Mutating a minibinder against a Myxococcia pyridoxamine 5'-phosphate oxidase family protein

The starting design is a 63-residue minibinder with four helices, and it rests mainly its first and fourth against the target, a pyridoxamine 5'-phosphate oxidase family protein from Myxococcia. Nothing here is measured in a lab: structures and outcomes alike are computed predictions.

The target sequence, possibly one domain of the protein: MRLAANTDSGFPVILSLWFLEEDGQLLAAVHRDARIANRLKTDPRCAFEIAPNEAPYRGVRGQAVASMTPEGASALLERLLDRYLGSGDSSLGRFLLARAEEELVVRLRPVRIASWDYGVRMKDALKR

The starting binder sequence: QEIILTPQKLEHFKEFHRDNLKPKISPERAKRYEELLEQGLEGVLQIAAENTPFAALANKLFN

Structure prediction before any mutation:
């Protein structure tokens, strides 16, 4: 997921986060001292995009309000590691879990959502 | 803020590519990413520019 957050300068910043979808909300784990954590504490309004980097080009984008809590951060990080590293034990997985108690759950509540799917248009063009 | 690619972080990027990207991308792209990872920080940043899961890992490892 790409996340756009507000800054004090009035210019947004963009970063990439591992994420999960749960009940229409987006969940990410960030270190409590990370710049993104401080930015979302200052202004919880953000934008997001979830799209593949390859064809077919489709995705979801929107605006959200962020909330953060240390509660459940270790469990969320384990779920993210299972998604992005797969099940099982790994050197990288152990390295990331070593500071799990210092992580925050970032929960994005979408307020506006749009989707697109250029795959249908490309498929029809190729048929011609 | 300065980005420092340690040998340990580089091995974490190589592990992630081998185990989690290579099975999911074309053979040509997988070979290209292996070559980029041998270039150090410049190669890591080039992969991050086009691969969102890898960019998210880079954000975790550098921040």
């Amino acid at each position: 997921m790409r996340l756009a957050a507000n800054t004090d300068s009035g210019f947004p910043v963009i970063l990439s986060l591992w994420f999960l979808e749960e009940d229409g909300q987006l969940l990410a784990a960030v270190h409590r001292d990370a710049r993104i954590a401080n930015r979302l504490k200052t202004d919880p309004r953000c934008a997001f995009e979830i799209a593949p980097n390859e064809a077919p080009y489709r995705g979801v984008r929107g605006q959200a309000v962020a909330s953060m809590t240390p509660e459940g951060a270790s469990a969320l990080l384990e779920r993210l590691l299972d998604r992005y590293l797969g099940s099982g034990d790994s050197s990288l997985g152990r390295f990331l879990l070593a500071r799990a108690e210092e992580e925050l759950v970032v929960r994005l509540r979408p307020v506006r959502i749009a989707s697109w799917d250029y795959g249908v248009r490309m498929k029809d063009a190729l048929k011609r | 803020q300065e980005i420092i690619l340690t040998p340990q972080k580089l091995e974490h990027f190589k592990e992630f590519h081998r185990d989690n990207l290579k099975p999911k991308i074309s053979p040509e792209r997988a070979k290209r990413y292996e070559e980029l990872l041998e270039q150090g920080l410049e190669g890591v940043l080039q992969i991050a520019a086009e691969n969102t899961p890898f960019a998210a890992l880079a954000n975790k490892l550098f921040n």

Binder helix 1 lays Q8, H12, E15, F16 and N20 across a largely hydrophobic patch formed by target W18, L85, L92 and F95. Helix 4 runs over target S16, L17 and W18, with polar contacts to target R2 and N53 at one end and E103 at the other. From helix 2, binder R29 reaches target E54. Each variant is made from the best design so far, called the template, and replaces it only by doing better.

Is the R29K variant predicted to be an improvement on the template?

Prediction: No, the two are roughly equal. Arginine in helix 2 both lies against target E54 and forms a salt bridge with it. Lysine loses the packing but keeps the charge pair, and binder Q1 now touches target R35. The template is unchanged.

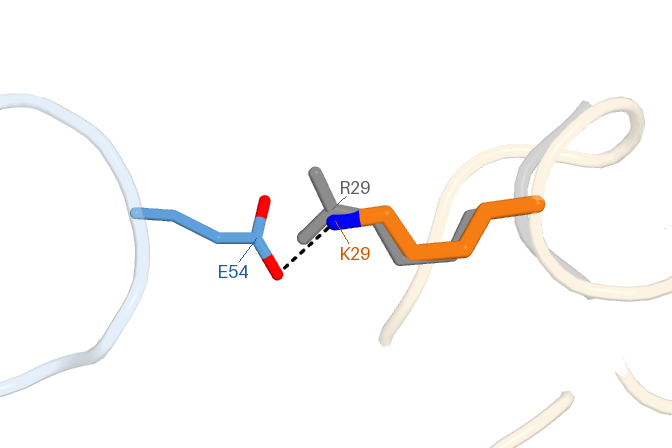
R29K beside target E54, with the old side chain in gray, the new one in orange and the target in blue. Each close-up shows one of several predicted models, with close polar atoms joined by dashes; the discussion ignores those that don't recur across predictions.

Would E15K, R29H and N51Q together be likely to compromise the binder's hold on the target?

Prediction: Yes, the modelled hold weakens. In helix 1, E15 rests on target L92 and hydrogen bonds to its backbone, whereas lysine turns to target D89. Histidine at 29 loses the salt bridge to target E54, and binder loop position 51 stays marginal. Binder H12 also leaves target F95, and binder F16 leaves target W18 and L92. The charge reversal may pull helix 1 out of place, but no single mutation can be blamed.

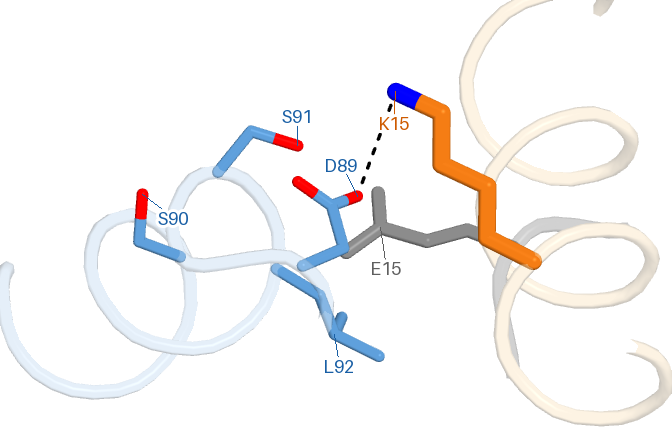
E15K with target D89, S90, S91 and L92.

Does N59H disrupt the binder's predicted association with the target?

Prediction: No, association is essentially unaffected. N59 in helix 4 only grazes target L15, S16 and L17. The histidine ring settles against L15, but that contact brings no clear benefit, and the mutation is not kept.

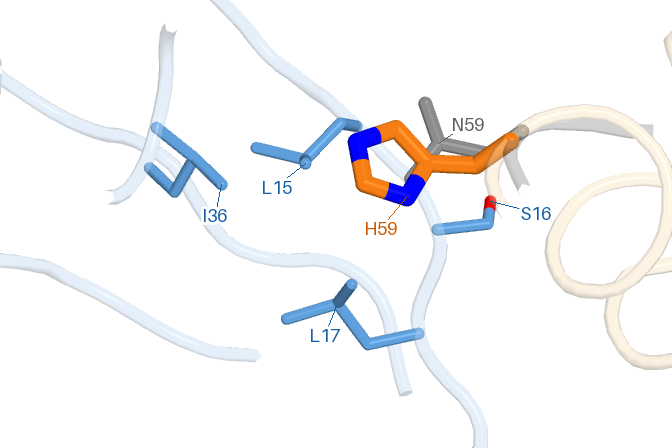
N59H with target L15, S16, L17 and I36.

Does L57V strengthen the computed binding?

Prediction: No, binding is expected to get weaker. Valine in helix 4 still touches target W18 and L92, as leucine does. Around it, binder F16 loses target W18 and binder A56 loses target S16, while helix 1 picks up contacts with target S90 and S91. The shorter, beta-branched side chain probably fills this hydrophobic space less well and lets its neighbours shift.

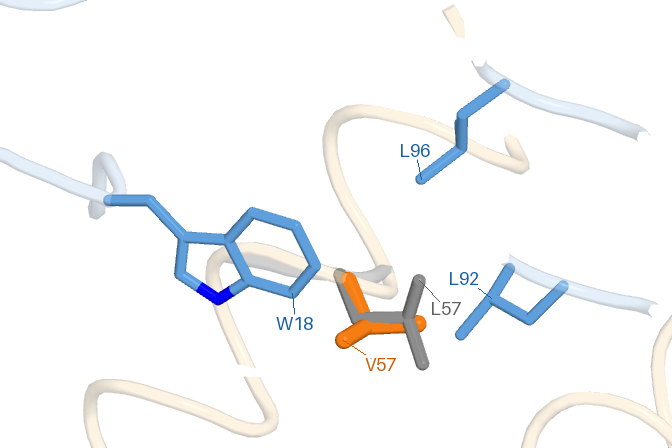
L57V with target W18, L92 and L96.

Is the variant combining Q8I, R29M and N51T a gain or a loss for predicted binding?

Prediction: Seemingly a large loss. In the template, Q8 in helix 1 lies against target F95, R29 pairs with target E54, and loop residue N51 brushes target N53. The variant cannot be placed reliably on the target, so there are no new contacts to show which mutation does the damage.

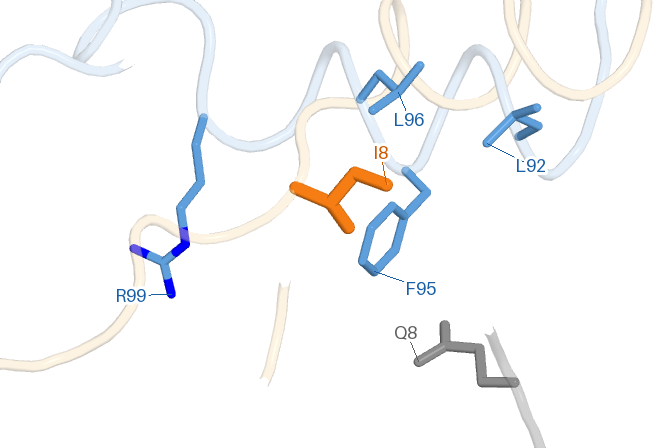
Q8I with target L92, F95, L96 and R99, the variant overlaid on the earlier design's pose.

Could you tell me whether T52W improves the binder's predicted affinity?

Prediction: No, the expected affinity drops sharply. T52, at the start of helix 4, touches target M1 and hydrogen bonds to target R2 and N53. With tryptophan, no trustworthy binding arrangement emerges. Its large ring system probably crowds this polar corner, and it lacks a side-chain oxygen to take over threonine's bonds.

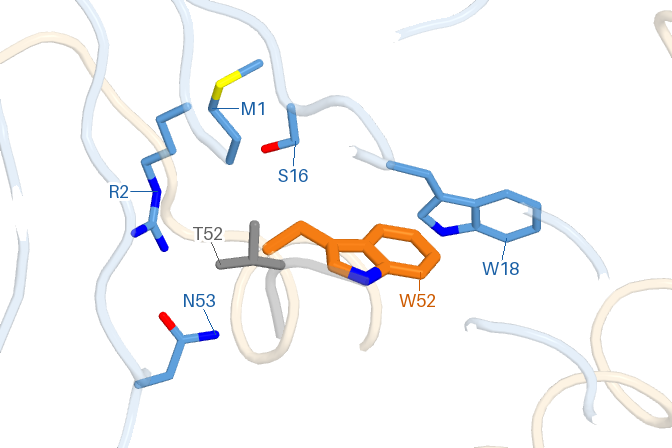
T52W with target M1, R2, S16, W18 and N53, the variant overlaid on the earlier design's pose.

Is A56T predicted to improve on the template?

Prediction: No, it is a long step backward. The methyl group of A56 in helix 4 nestles against target S16, L17 and W18, and with threonine the binder's position becomes uncertain. The helix seems to approach the target too closely here for even a modest branched side chain.

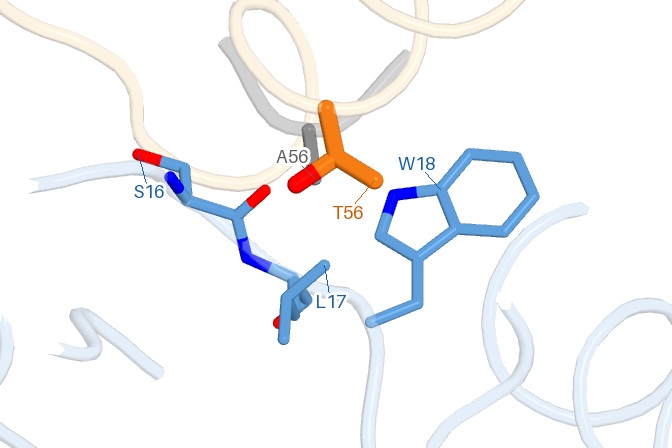
A56T with target S16, L17 and W18.

Would N59L be likely to loosen the binder's hold?

Prediction: Unlikely; the modelled hold stays about the same. Leucine skims target L15, S16 and L17 just as asparagine does, and neighbouring binder K60 gains a contact with target W18. Extra hydrophobicity apparently earns little at this edge of helix 4, and the starting design remains the template.

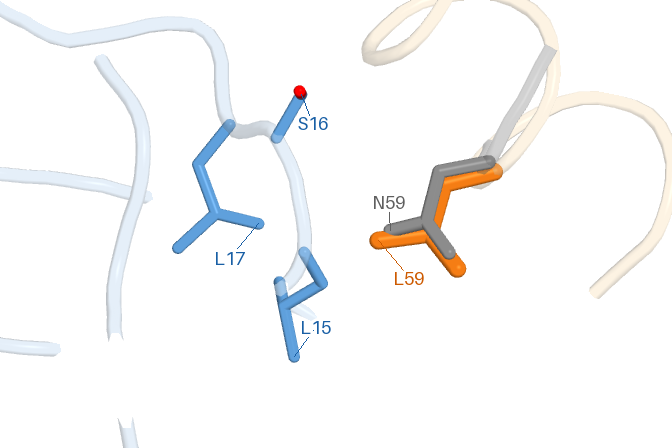
N59L with target L15, S16 and L17.

Does F16I disrupt the modelled association?

Prediction: Yes, severely. F16 in helix 1 spans target W18, L85 and L92, and the isoleucine variant finds no dependable placement. Since both side chains are hydrophobic, the reach and flat shape of the aromatic ring probably matter.

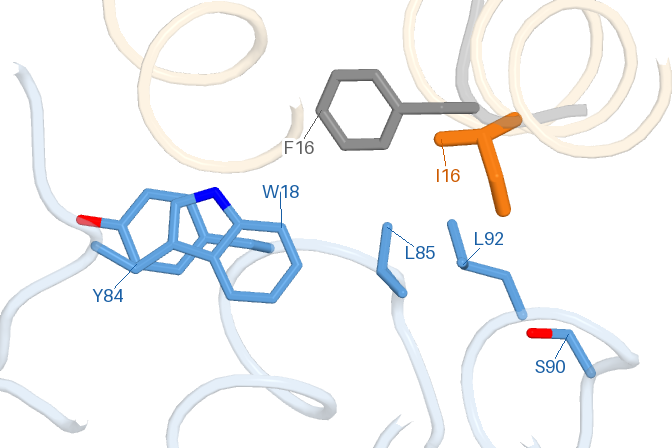
F16I with target W18, Y84, L85, S90 and L92.

Does P53E strengthen predicted binding to the target?

Prediction: Yes, binding is expected to strengthen. Near the start of helix 4, glutamate keeps proline's backbone hydrogen bond to target W18 and its contact with target Y84. It adds a hydrogen bond to target N53, which proline's side chain cannot offer and which may explain the gain. Binder N20 also bonds to the backbone of target L85, while binder T52 trades its hydrogen bond to target R2 for packing. P53E joins the template.

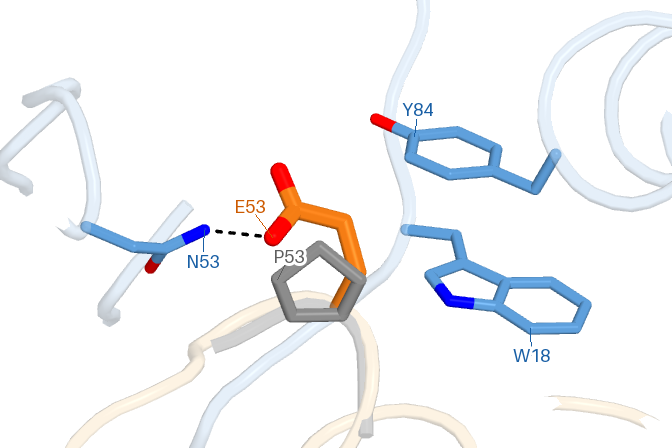
P53E with target W18, N53 and Y84.

Is R29Y a gain or a loss for computed binding?

Prediction: Seemingly neither. Tyrosine still leans on target E54 but cannot form arginine's salt bridge, which suggests that this charge pair from helix 2 contributes little. The template keeps R29.

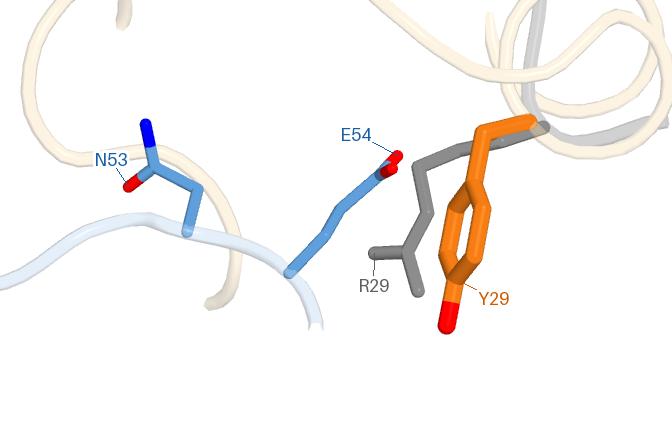
R29Y with target N53 and E54.

Could you say whether T52P improves the modelled affinity?

Prediction: No, the expected affinity drops. In the template, T52 rests against target R2 and hydrogen bonds to target N53 through both backbone and side chain. Proline makes no lasting contact with the target, and the binder sits differently. Having neither a backbone NH nor a polar side chain, it probably cannot secure this end of helix 4.

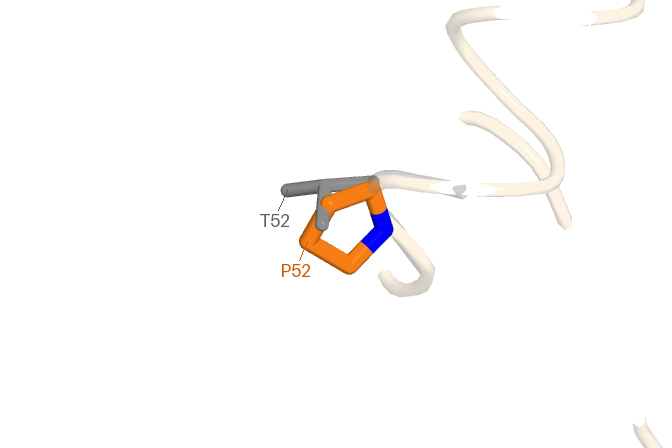
T52P, with the old binder overlaid on the new pose and no target residue near enough to be drawn.

Is the N59D variant predicted to be an improvement on the template?

Prediction: No, it is a large step backward. Asparagine lightly touches target L15 and S16, while aspartate keeps no consistent contact. Binder N20 loses its bond to the backbone of target L85, and binder T52 its packing against target R2. An unpartnered charge near the interface could be costly, but these small changes do not explain so large a drop.

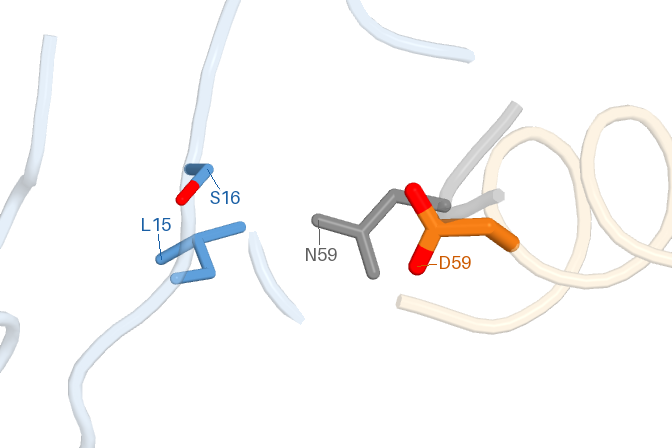
N59D with target L15 and S16.

Would A56F be likely to compromise the hold on the target?

Prediction: Yes, the modelled hold suffers badly. Where alanine tucks helix 4 against target S16, L17 and W18, phenylalanine leaves the binder without a convincing fit. Taken with the threonine result, this suggests a lack of room, whether the larger side chain is polar or hydrophobic.

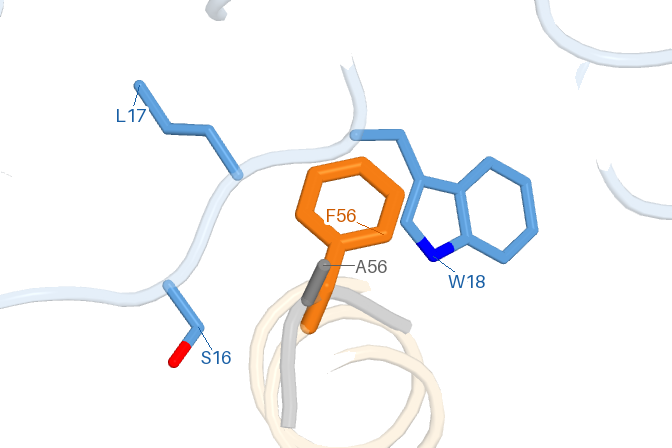
A56F with target S16, L17 and W18.

Does H12F disrupt the binder's computed association with the target?

Prediction: No, it is expected to promote association. H12 in helix 1 lies against target L92 and F95. Phenylalanine keeps both and reaches target S91, although binder E15 stops packing against L92. A fully nonpolar ring plausibly suits this leucine and phenylalanine surface better than a polar one. H12F is carried forward with P53E.

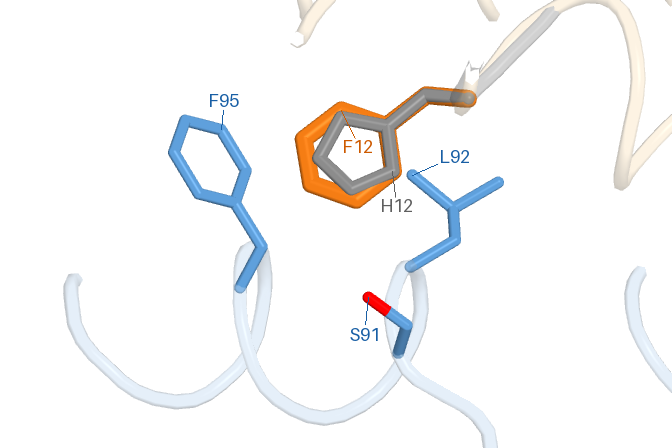
H12F with target S91, L92 and F95.

Do K9M, E42D and N59D together strengthen the modelled binding?

Prediction: Yes, binding is expected to strengthen. Binder positions 9, in helix 1, and 42, in helix 3, have no lasting contact with the target before or after. At 59, where asparagine only grazes the surface, aspartate now rests against target L15 and hydrogen bonds to the backbone of target S16. Giving the charge a partner may help, but N59D alone fares much worse on the template without H12F, so its effect seems to depend on the rest of the binder and no one mutation earns the credit. All three join the template.

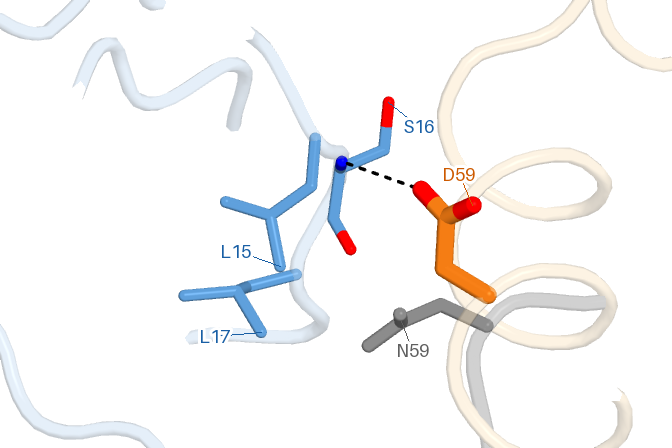
N59D with target L15, S16 and L17.

Is K60N a gain or a loss for predicted binding?

Prediction: Seemingly a wash. K60 in helix 4 hydrogen bonds to the backbone of target A29, lies against target L96 and forms a salt bridge with target E103. The shorter asparagine gives these up for a hydrogen bond to target R99, and binder R29 stops packing against target E54. The new bond may compensate, or lysine's contacts may be worth less than they appear. The template keeps K60.

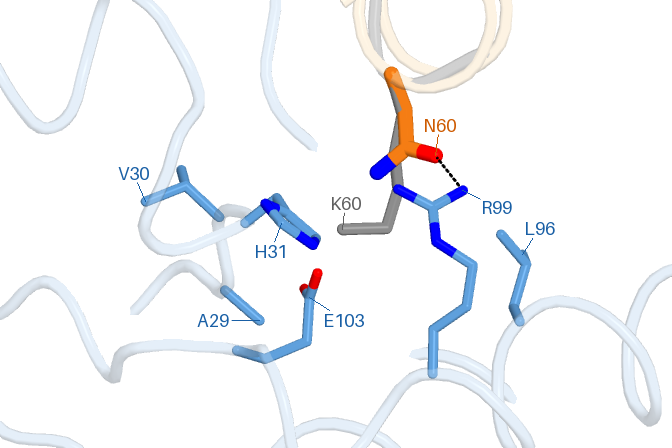
K60N with target A29, V30, H31, L96, R99 and E103.

Could you tell me whether T52D improves the computed affinity?

Prediction: No, the expected affinity is steady. Aspartate keeps threonine's backbone hydrogen bond to target N53 but loses the side-chain one. It gains a salt bridge with target R2, packing against target M1 and R2, and hydrogen bonds to target S16 and the backbone of M1. Binder N20 also bonds to the backbones of target Y84 and L85, while binder R29 loses its packing against target E54. The cost of taking a charge out of water may offset the added bonds, and T52 stays.

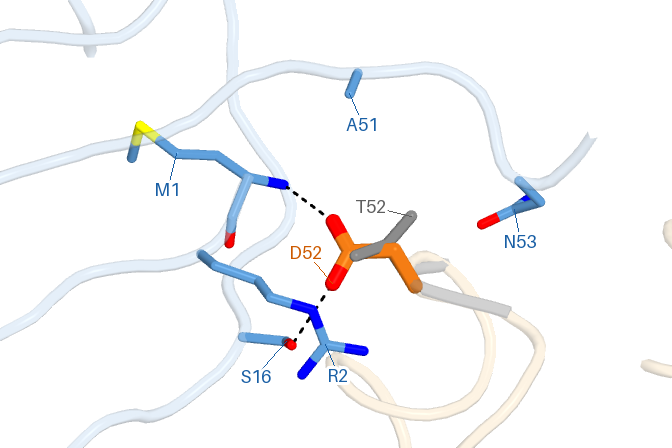
T52D with target M1, R2, S16, A51 and N53.

The best design overall carries K9M, H12F, E42D, P53E and N59D. It is predicted to bind far better than the starting design, and its interface is modelled with confidence.

The final binder sequence: QEIILTPQMLEFFKEFHRDNLKPKISPERAKRYEELLEQGLDGVLQIAAENTEFAALADKLFN

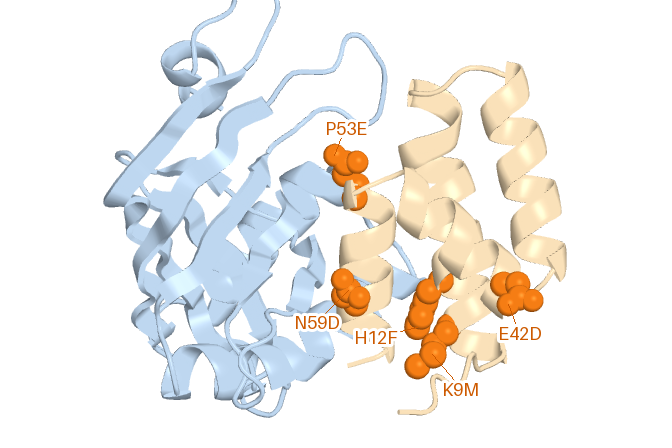
The whole final complex, with the target in pale blue, the binder in pale orange and the side chains that differ from the start as orange spheres.

The predictions favor a binder that covers target W18, L85, L92 and F95 with well-fitted hydrophobic side chains: phenylalanine at binder positions 12 and 16, and leucine at 57. They favor a residue as small as alanine at 56, against the target strand. At the start of helix 4 they prefer polar groups, with threonine or aspartate at 52 and glutamate at 53 bonding to target N53. Aspartate at 59 is favored only in the company of the other final mutations, where it reaches the backbone of target S16. The salt bridges from binder positions 29 and 60 each appear replaceable. The changes to avoid are added bulk at 56, tryptophan or proline at 52, and smaller beta-branched side chains at 16 or 57. The combinations containing E15K or Q8I are also disfavored, though the cause within each remains unknown.